Designing a minibinder for a four helix bundle protein

A tyrosine ringed by greasy binder side chains marks this site on the target, a four helix bundle protein. The starting minibinder has 63 residues and meets the site with two helices and the loop between them. All structures and binding outcomes here are computed estimates, and none has been tested by experiment.

Target sequence: MGRDFHKLKIFNLSYAFLLDVYRFLPNLPEFEFRNIFSQLQRAATSVVLNIVEGSSSMSNKVFLNHLNYSYGSCKEVEVLLLLCFDLGYIEKDLFSDLSSCLEELKASLFLFMRSVDKEIFLKKNNYALV

Starting binder: MDKNYTKEQLRKMIKDYAENIDLQKEYISQFKELGFEQEPIDIVEKRLAYFQRMFAKAKERLS

In silico complex, binder last:
Amino acid sequence: MGRDFHKLKIFNLSYAFLLDVYRFLPNLPEFEFRNIFSQLQRAATSVVLNIVEGSSSMSNKVFLNHLNYSYGSCKEVEVLLLLCFDLGYIEKDLFSDLSSCLEELKASLFLFMRSVDKEIFLKKNNYALV
Amino acid sequence: MDKNYTKEQLRKMIKDYAENIDLQKEYISQFKELGFEQEPIDIVEKRLAYFQRMFAKAKERLS
């Protein structure tokens, strides 16, 4: 049973970001479809899907593990977007917009991971509080 | 152009295309189950068709 992922800010940010990346992906040249396209698609999609999969777990430890994968995938997207920009595949304004959205997502995800980790810590030590 | 691929190169391309075909199919299934909008599903479906065409071409060249 876990949390309803639709209510998570990190899901809504990651899903909106995924749509923006997916709208960009077809602009890549065809010889990249097997290369950068696939890598960027996989990384951006992994952010969302790991949030969703982790949220369905009753275990905060399992949830946090999935969130770690999501955060790592955010870093991978960051590098791939920079590569797209340096190779001239993405224009400055779109790169700036996607990078800004990604930074907000990363910050929100980090803070959320910290809150889940705090719940694990408090659960382990809560016996002494009462 | 459309030559100069060794058999080893063709086998790697076939493997890569097959893996991508499986991934696109998995995404389509997951996106539909989760109630994602049609636009990302359409993008994945176009990519699936591309990989299926490339897989078939590479298999023909290997045979």

That tyrosine is the target's Y22, touched by the binder's F31, P40, I43 and V44. On one side, F36 in the binder's loop rests against the target's F11, Y15 and V48. On the other, the binder's R47 and Y50 reach the target's F33. Mutations are always in the binder, and each trial is compared with the parent, the best design so far.

1. Does Q24→E/E39→I make the binder stickier to the target? No, it is predicted to be far less sticky. In the parent, Q24 on the first helix hydrogen-bonds to the target's Q41, and E39 on the second forms a salt bridge with the target's R23. Glutamate lacks glutamine's hydrogen-bond donor, and isoleucine cannot pair with a charge. Either loss could matter, but the variant cannot be placed reliably on the target.

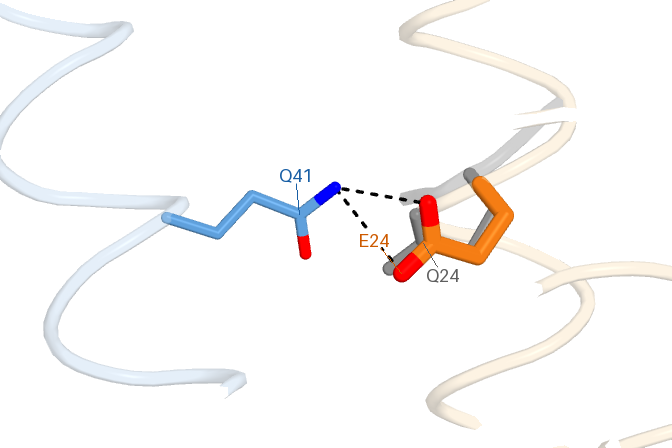
Q24→E beside the target's Q41, with the old side chain in gray, the new one in orange and target residues in blue. Each close-up shows one of several predicted models, with close polar atoms joined by dashes; the text goes by what most predictions agree on, which may be fewer bonds.

2. Would Q30→E/E37→F leave the binder binding any differently from the parent? Yes, much more weakly, by prediction. Position 30 on the first helix settles against the target's L49, but now brings a negative charge close to the target's E53, so repulsion is a plausible cause. In the loop, the new F37 keeps the backbone hydrogen bond to the target's Y15, though its side chain may share the blame.

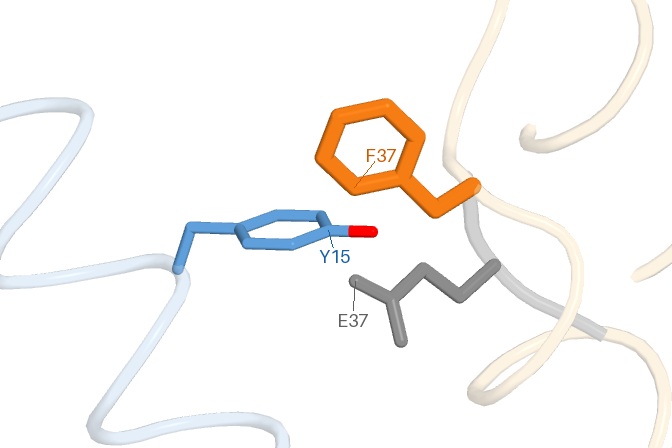
E37→F beside the target's Y15.

3. Which binds more tightly, the F36→Y/E39→R variant or the parent? The parent is predicted to, by a wide margin. The variant has no dependable modeled position, so the reasons are guesses from chemistry. Tyrosine adds a hydroxyl where F36 meets the target's largely nonpolar F11, Y15 and V48, while arginine puts a positive charge where E39 paired with the target's R23.

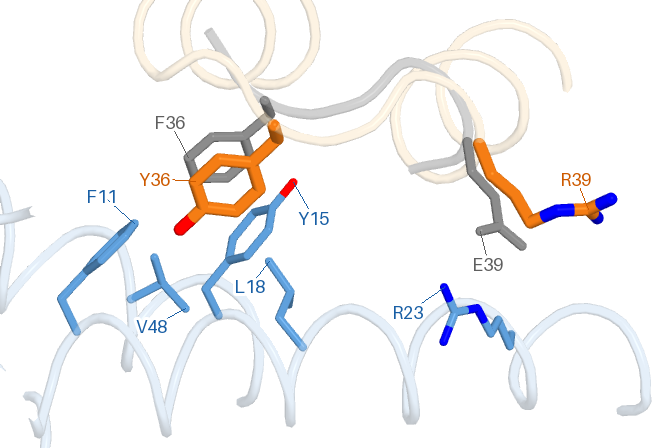
F36→Y/E39→R laid onto the parent's pose, with the target's F11, Y15, L18, R23 and V48.

4. Does Q9→E/F51→W strengthen or weaken the complex? It strengthens it in the model. On the second helix, F51 only grazed the target's F33, R34 and S38, whereas tryptophan lies against R34, a good partner for a broad aromatic ring. The binder's Y50 also reaches R34, and its R47 gains a hydrogen bond to the F33 backbone, although D16 and N20 lose their links to the target's R34 and S38. Position 9 makes no lasting contact either way, so tryptophan is the likelier, but unproven, cause. Both mutations enter the parent.

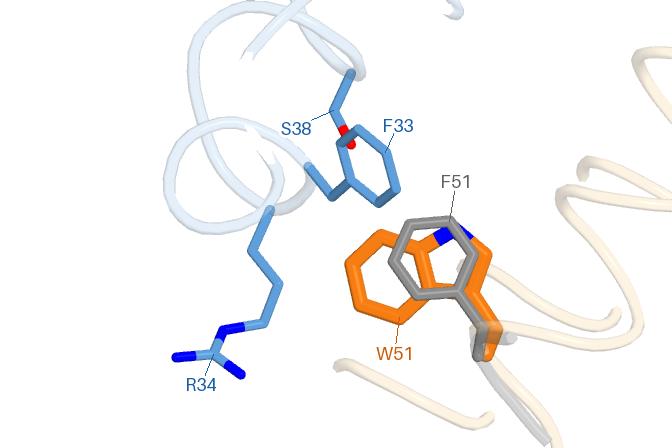
F51→W with the target's F33, R34 and S38.

5. Is F31→H/E37→I worth making? Probably not, as binding is predicted to fall sharply. F31 on the first helix lay against the target's Y22 and T45, and histidine offers them a smaller, more polar ring. Isoleucine, branched close to the backbone, might disturb the loop where E37 meets the target's Y15. The variant's placement is too uncertain to check either idea.

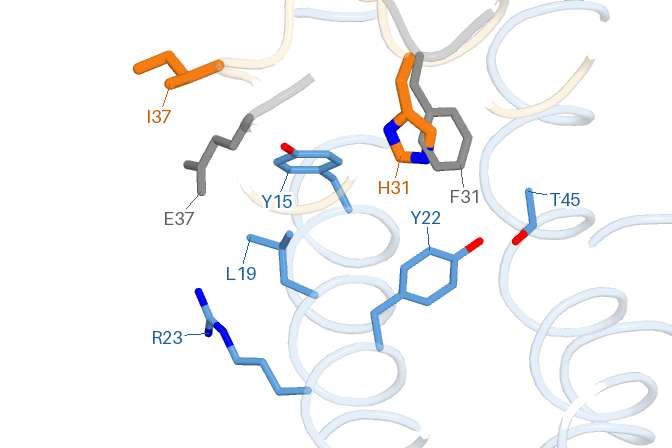
F31→H/E37→I laid onto the parent's pose, with the target's Y15, L19, Y22, R23 and T45.

6. Does L23→D/F36→I make the binder stickier? No, the model has it far less sticky. L23 on the first helix brushed the target's R42, and aspartate finds no steady partner despite its opposite charge. I36 only skims the target's Y15, V48 and L49, suggesting that it fills the space less well than a flat ring. Elsewhere the binder's W51 gains the target's F33, but its Y27, R47 and Y50 lose contacts.

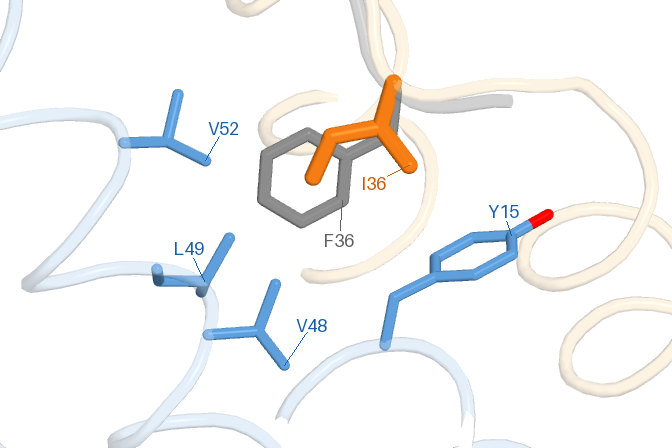
F36→I with the target's Y15, V48, L49 and V52, the parent laid onto the new pose.

7. Would F36→W/V44→A change how the binder binds? Yes, it is expected to bind much more weakly. Tryptophan keeps the target's Y15 and V48 and adds L18 and L49, but gives up F11. On the second helix, alanine loses the contact that V44 had with the target's Y22. The larger ring may fit poorly, the smaller side chain may leave a gap, or both.

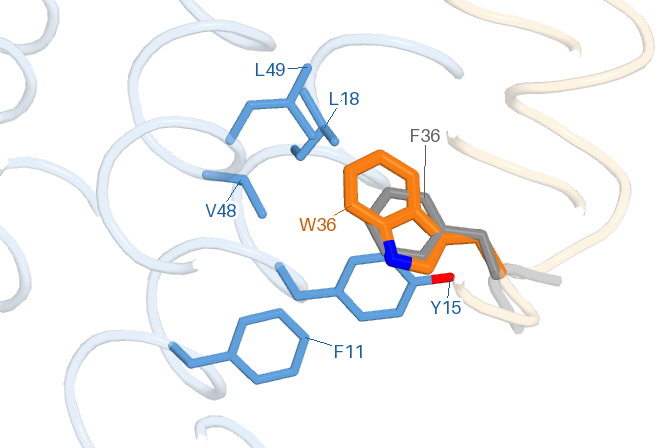
F36→W with the target's F11, Y15, L18, V48 and L49.

8. Between the Y50→L variant and the parent, which binds more tightly? The prediction favors the parent. Y50 on the second helix spans the target's F33 and R34, but leucine touches only F33. The binder's W51 picks up F33 as well, apparently without making up the loss. This single mutation suggests that the reach of an aromatic ring is useful here.

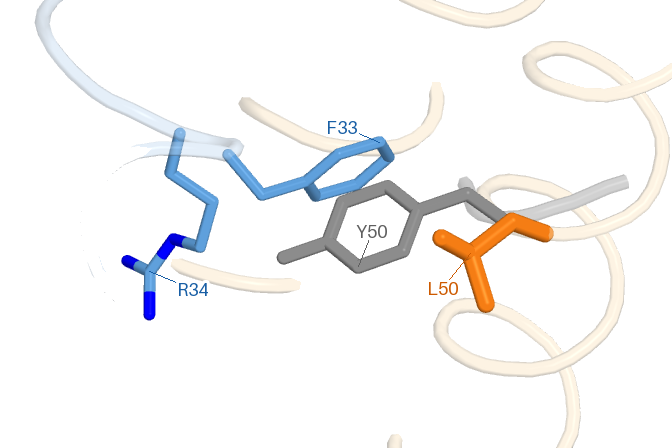
Y50→L with the target's F33 and R34.

9. Does Q30→K/L34→A strengthen or weaken the complex? It is predicted to strengthen it. Where Q30 hardly reached the target's L49, lysine lays its carbon chain against that residue and forms a salt bridge with the target's E53. Farther along the first helix, alanine retains only light contact where L34 rested on the target's F5 and V52. The binder's F31 and P40 gain the target's L49 and Y15, respectively, while its E39 fits less closely against R23. Charge pairing, a small resettling of the binder or both could explain the gain. Both mutations are kept.

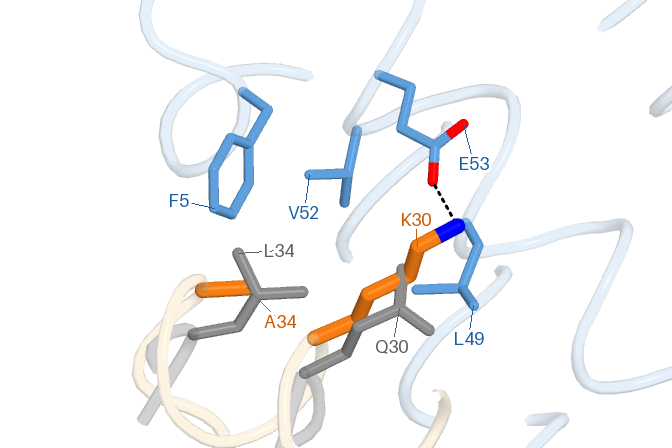
Q30→K/L34→A with the target's F5, L49, V52 and E53.

10. Is K30→N/E37→Q worth making? Probably not, since a large drop in binding is predicted. Asparagine still touches the target's L49 but loses the salt bridge to E53. Glutamine preserves the loop's backbone hydrogen bond to the target's Y15. These modest contact changes do not readily explain so large a fall.

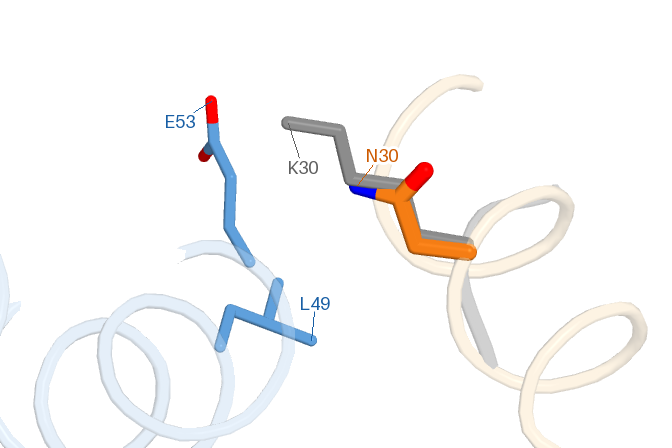
K30→N with the target's L49 and E53.

11. Does R47→Y make the binder stickier? Yes, it is stickier in the model. On the second helix, arginine touched the target's F37 and hydrogen-bonded to S38 and the F33 backbone. Tyrosine nestles among the target's Y22, L25, F37 and Q41 and hydrogen-bonds to the Y22 backbone. A ring with a polar tip seems well suited to this mostly greasy patch. The binder's D16 and N20 recover their links and L23 settles against the target's R42, while its Y50 and M54 let go of R34. The mutation is carried forward.

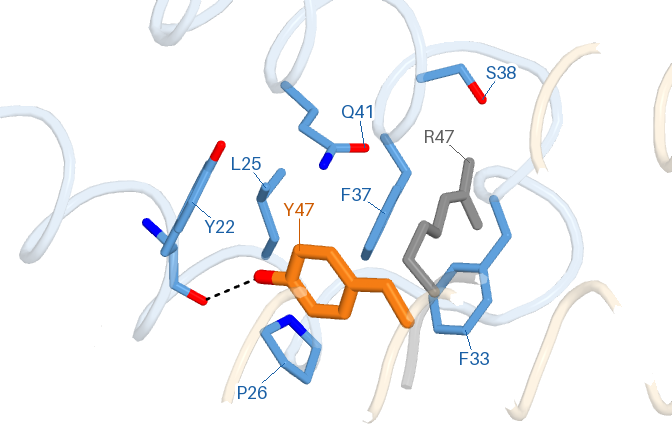
R47→Y with the target's Y22, L25, P26, F33, F37, S38 and Q41.

12. Would F31→M leave the binder binding any differently? Yes, more weakly, the model suggests. Phenylalanine touches the target's Y22, T45 and L49, whereas methionine keeps only Y22, and the binder's F36 also slips away from the target's V52. Methionine is greasy too, so the ring's breadth and rigidity are probably what is missed.

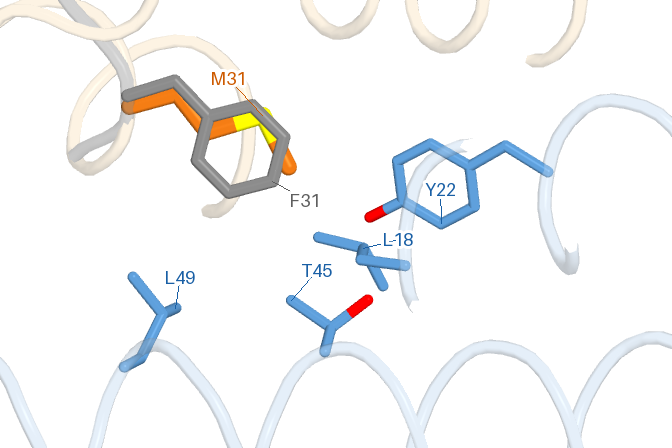
F31→M with the target's L18, Y22, T45 and L49.

13. Which holds the target more tightly, the I43→F variant or the parent? The parent is predicted to. Phenylalanine at this second-helix position keeps the contact with the target's Y22 and adds P26, so the contacts do not explain the decline. The extra bulk may be awkward to accommodate.

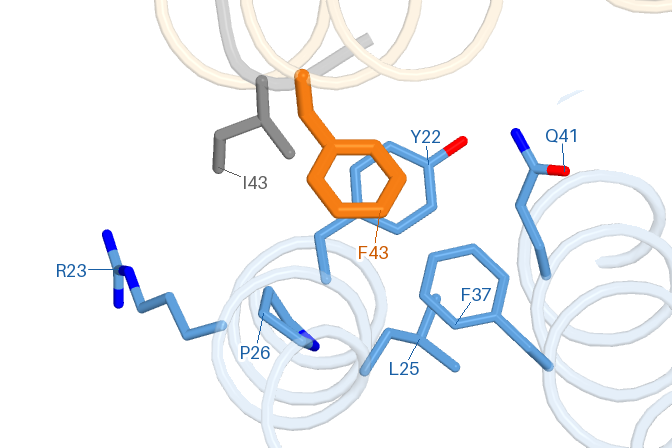
I43→F with the target's Y22, R23, L25, P26, F37 and Q41.

14. Does Y27→Q/Y47→Q strengthen or weaken the complex? It weakens it greatly, by prediction, and leaves the binder's position uncertain. Y27 on the first helix covered the target's Q41, T45 and L49, and Y47 filled the patch by the target's Y22. Glutamine can hydrogen-bond but has no broad, flat face. That probably matters, though the cost of each mutation is unknown.

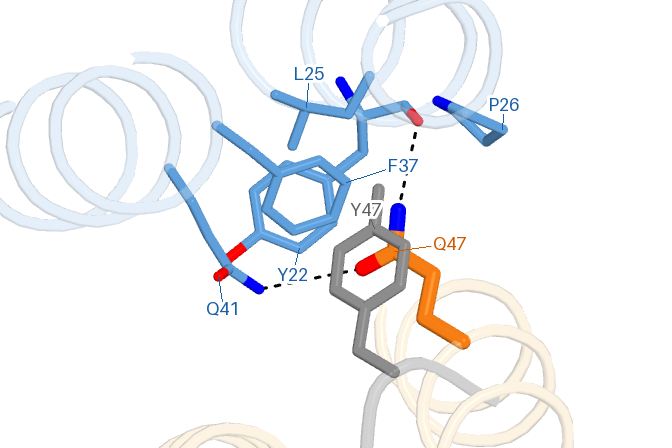
Y47→Q with the target's Y22, L25, P26, F37 and Q41.

15. Is E37→R worth making? Not for binding, where essentially no change is expected. The loop's hydrogen bond to the target's Y15 uses the binder's backbone and survives the charge reversal. Charge here seems to matter little, though other side chains need not be equally harmless. The parent keeps E37.

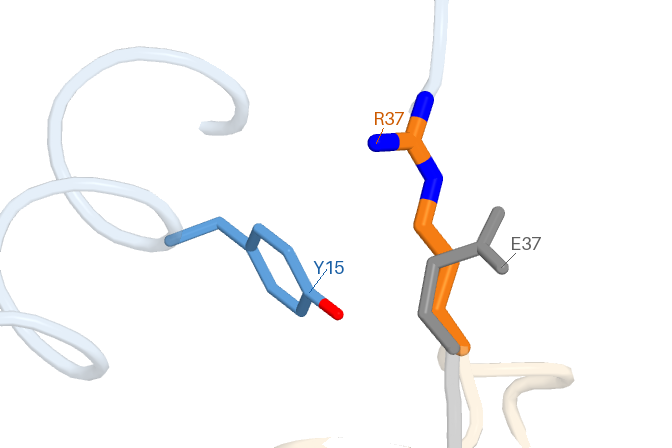
E37→R beside the target's Y15.

16. Does K30→A/W51→Y make the binder stickier? No, it is predicted to be about equally sticky. Alanine keeps the target's L49 but gives up the E53 salt bridge. Tyrosine loses the target's R34, stays against F33 and adds a hydrogen bond to its backbone. The binder's F36 gains the target's L49, while its Y50 loses the target's E30. Gains and losses may cancel, or the salt bridge may be worth little. The parent stays.

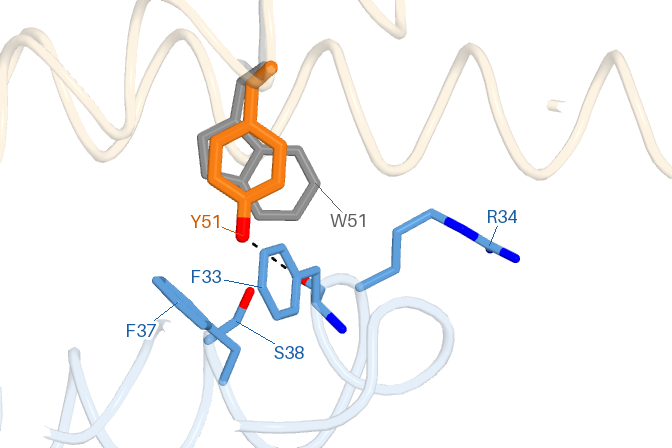
W51→Y with the target's F33, R34, F37 and S38.

17. Would F36→D change how the binder binds? Yes, far weaker binding is predicted. Phenylalanine sat among the target's F11, Y15, V48 and V52, and aspartate holds on to none of them. The binder's E37 loses its backbone hydrogen bond, and its F31 shifts from the target's T45 to L18. A small, charged side chain seems a poor match for this greasy patch, and here no other mutation shares the blame.

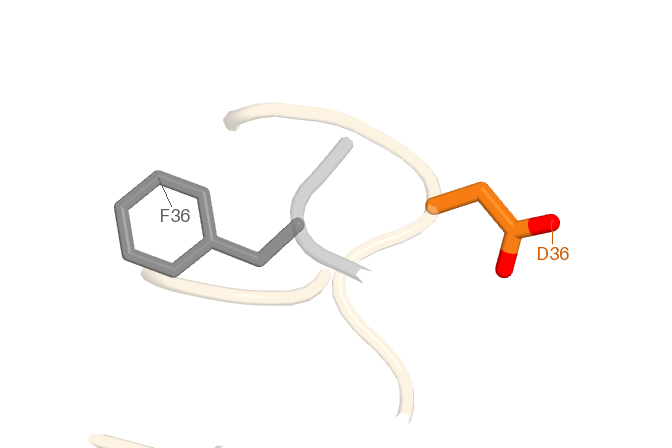
F36→D, with the parent laid onto the new pose and no target residue close enough to draw.

The best design comes from trial 11 and carries Q9→E/Q30→K/L34→A/R47→Y/F51→W. It is predicted to bind far better than the starting binder, and its interface is modeled with confidence.

Final binder: MDKNYTKEELRKMIKDYAENIDLQKEYISKFKEAGFEQEPIDIVEKYLAYWQRMFAKAKERLS

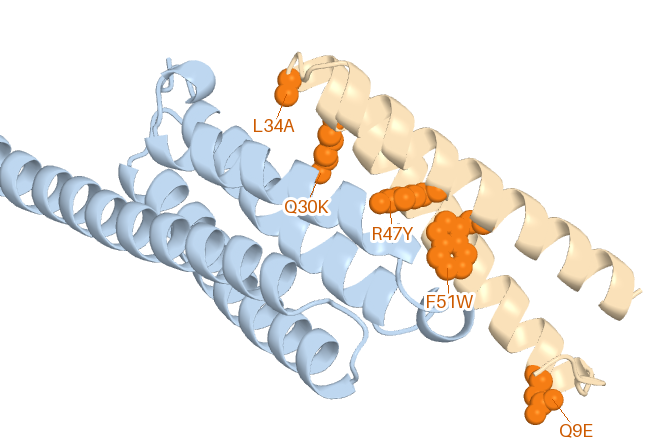
The whole final complex, with the target in pale blue, the binder in pale orange and side chains that differ from the start as orange spheres.

What does this target want from a binder? The predictions favor aromatic rings fitted to its greasy patches: phenylalanine at binder position 36 against the target's F11, Y15, V48 and V52, phenylalanine at 31 across Y22, T45 and L49, and tyrosine at 47 between Y22 and F37. They also favor tyrosine at 50 and tryptophan, or possibly tyrosine, at 51 by the target's F33, and isoleucine over phenylalanine at 43. The binder's Y27 and V44 look worth keeping, though neither was changed alone.

Around this core, the best model pairs the binder's D16, K30 and E39 with the target's R34, E53 and R23, and its N20 and Q24 with the target's S38 and Q41. None of these links was tested in isolation, and the one from K30 may be dispensable. The predictions argue against a small charged residue at 36, against trading the rings at 31 and 50 for nonaromatic side chains, and against added bulk at 43. More tentatively, they discourage placing a like charge next to the target's E53 or R23.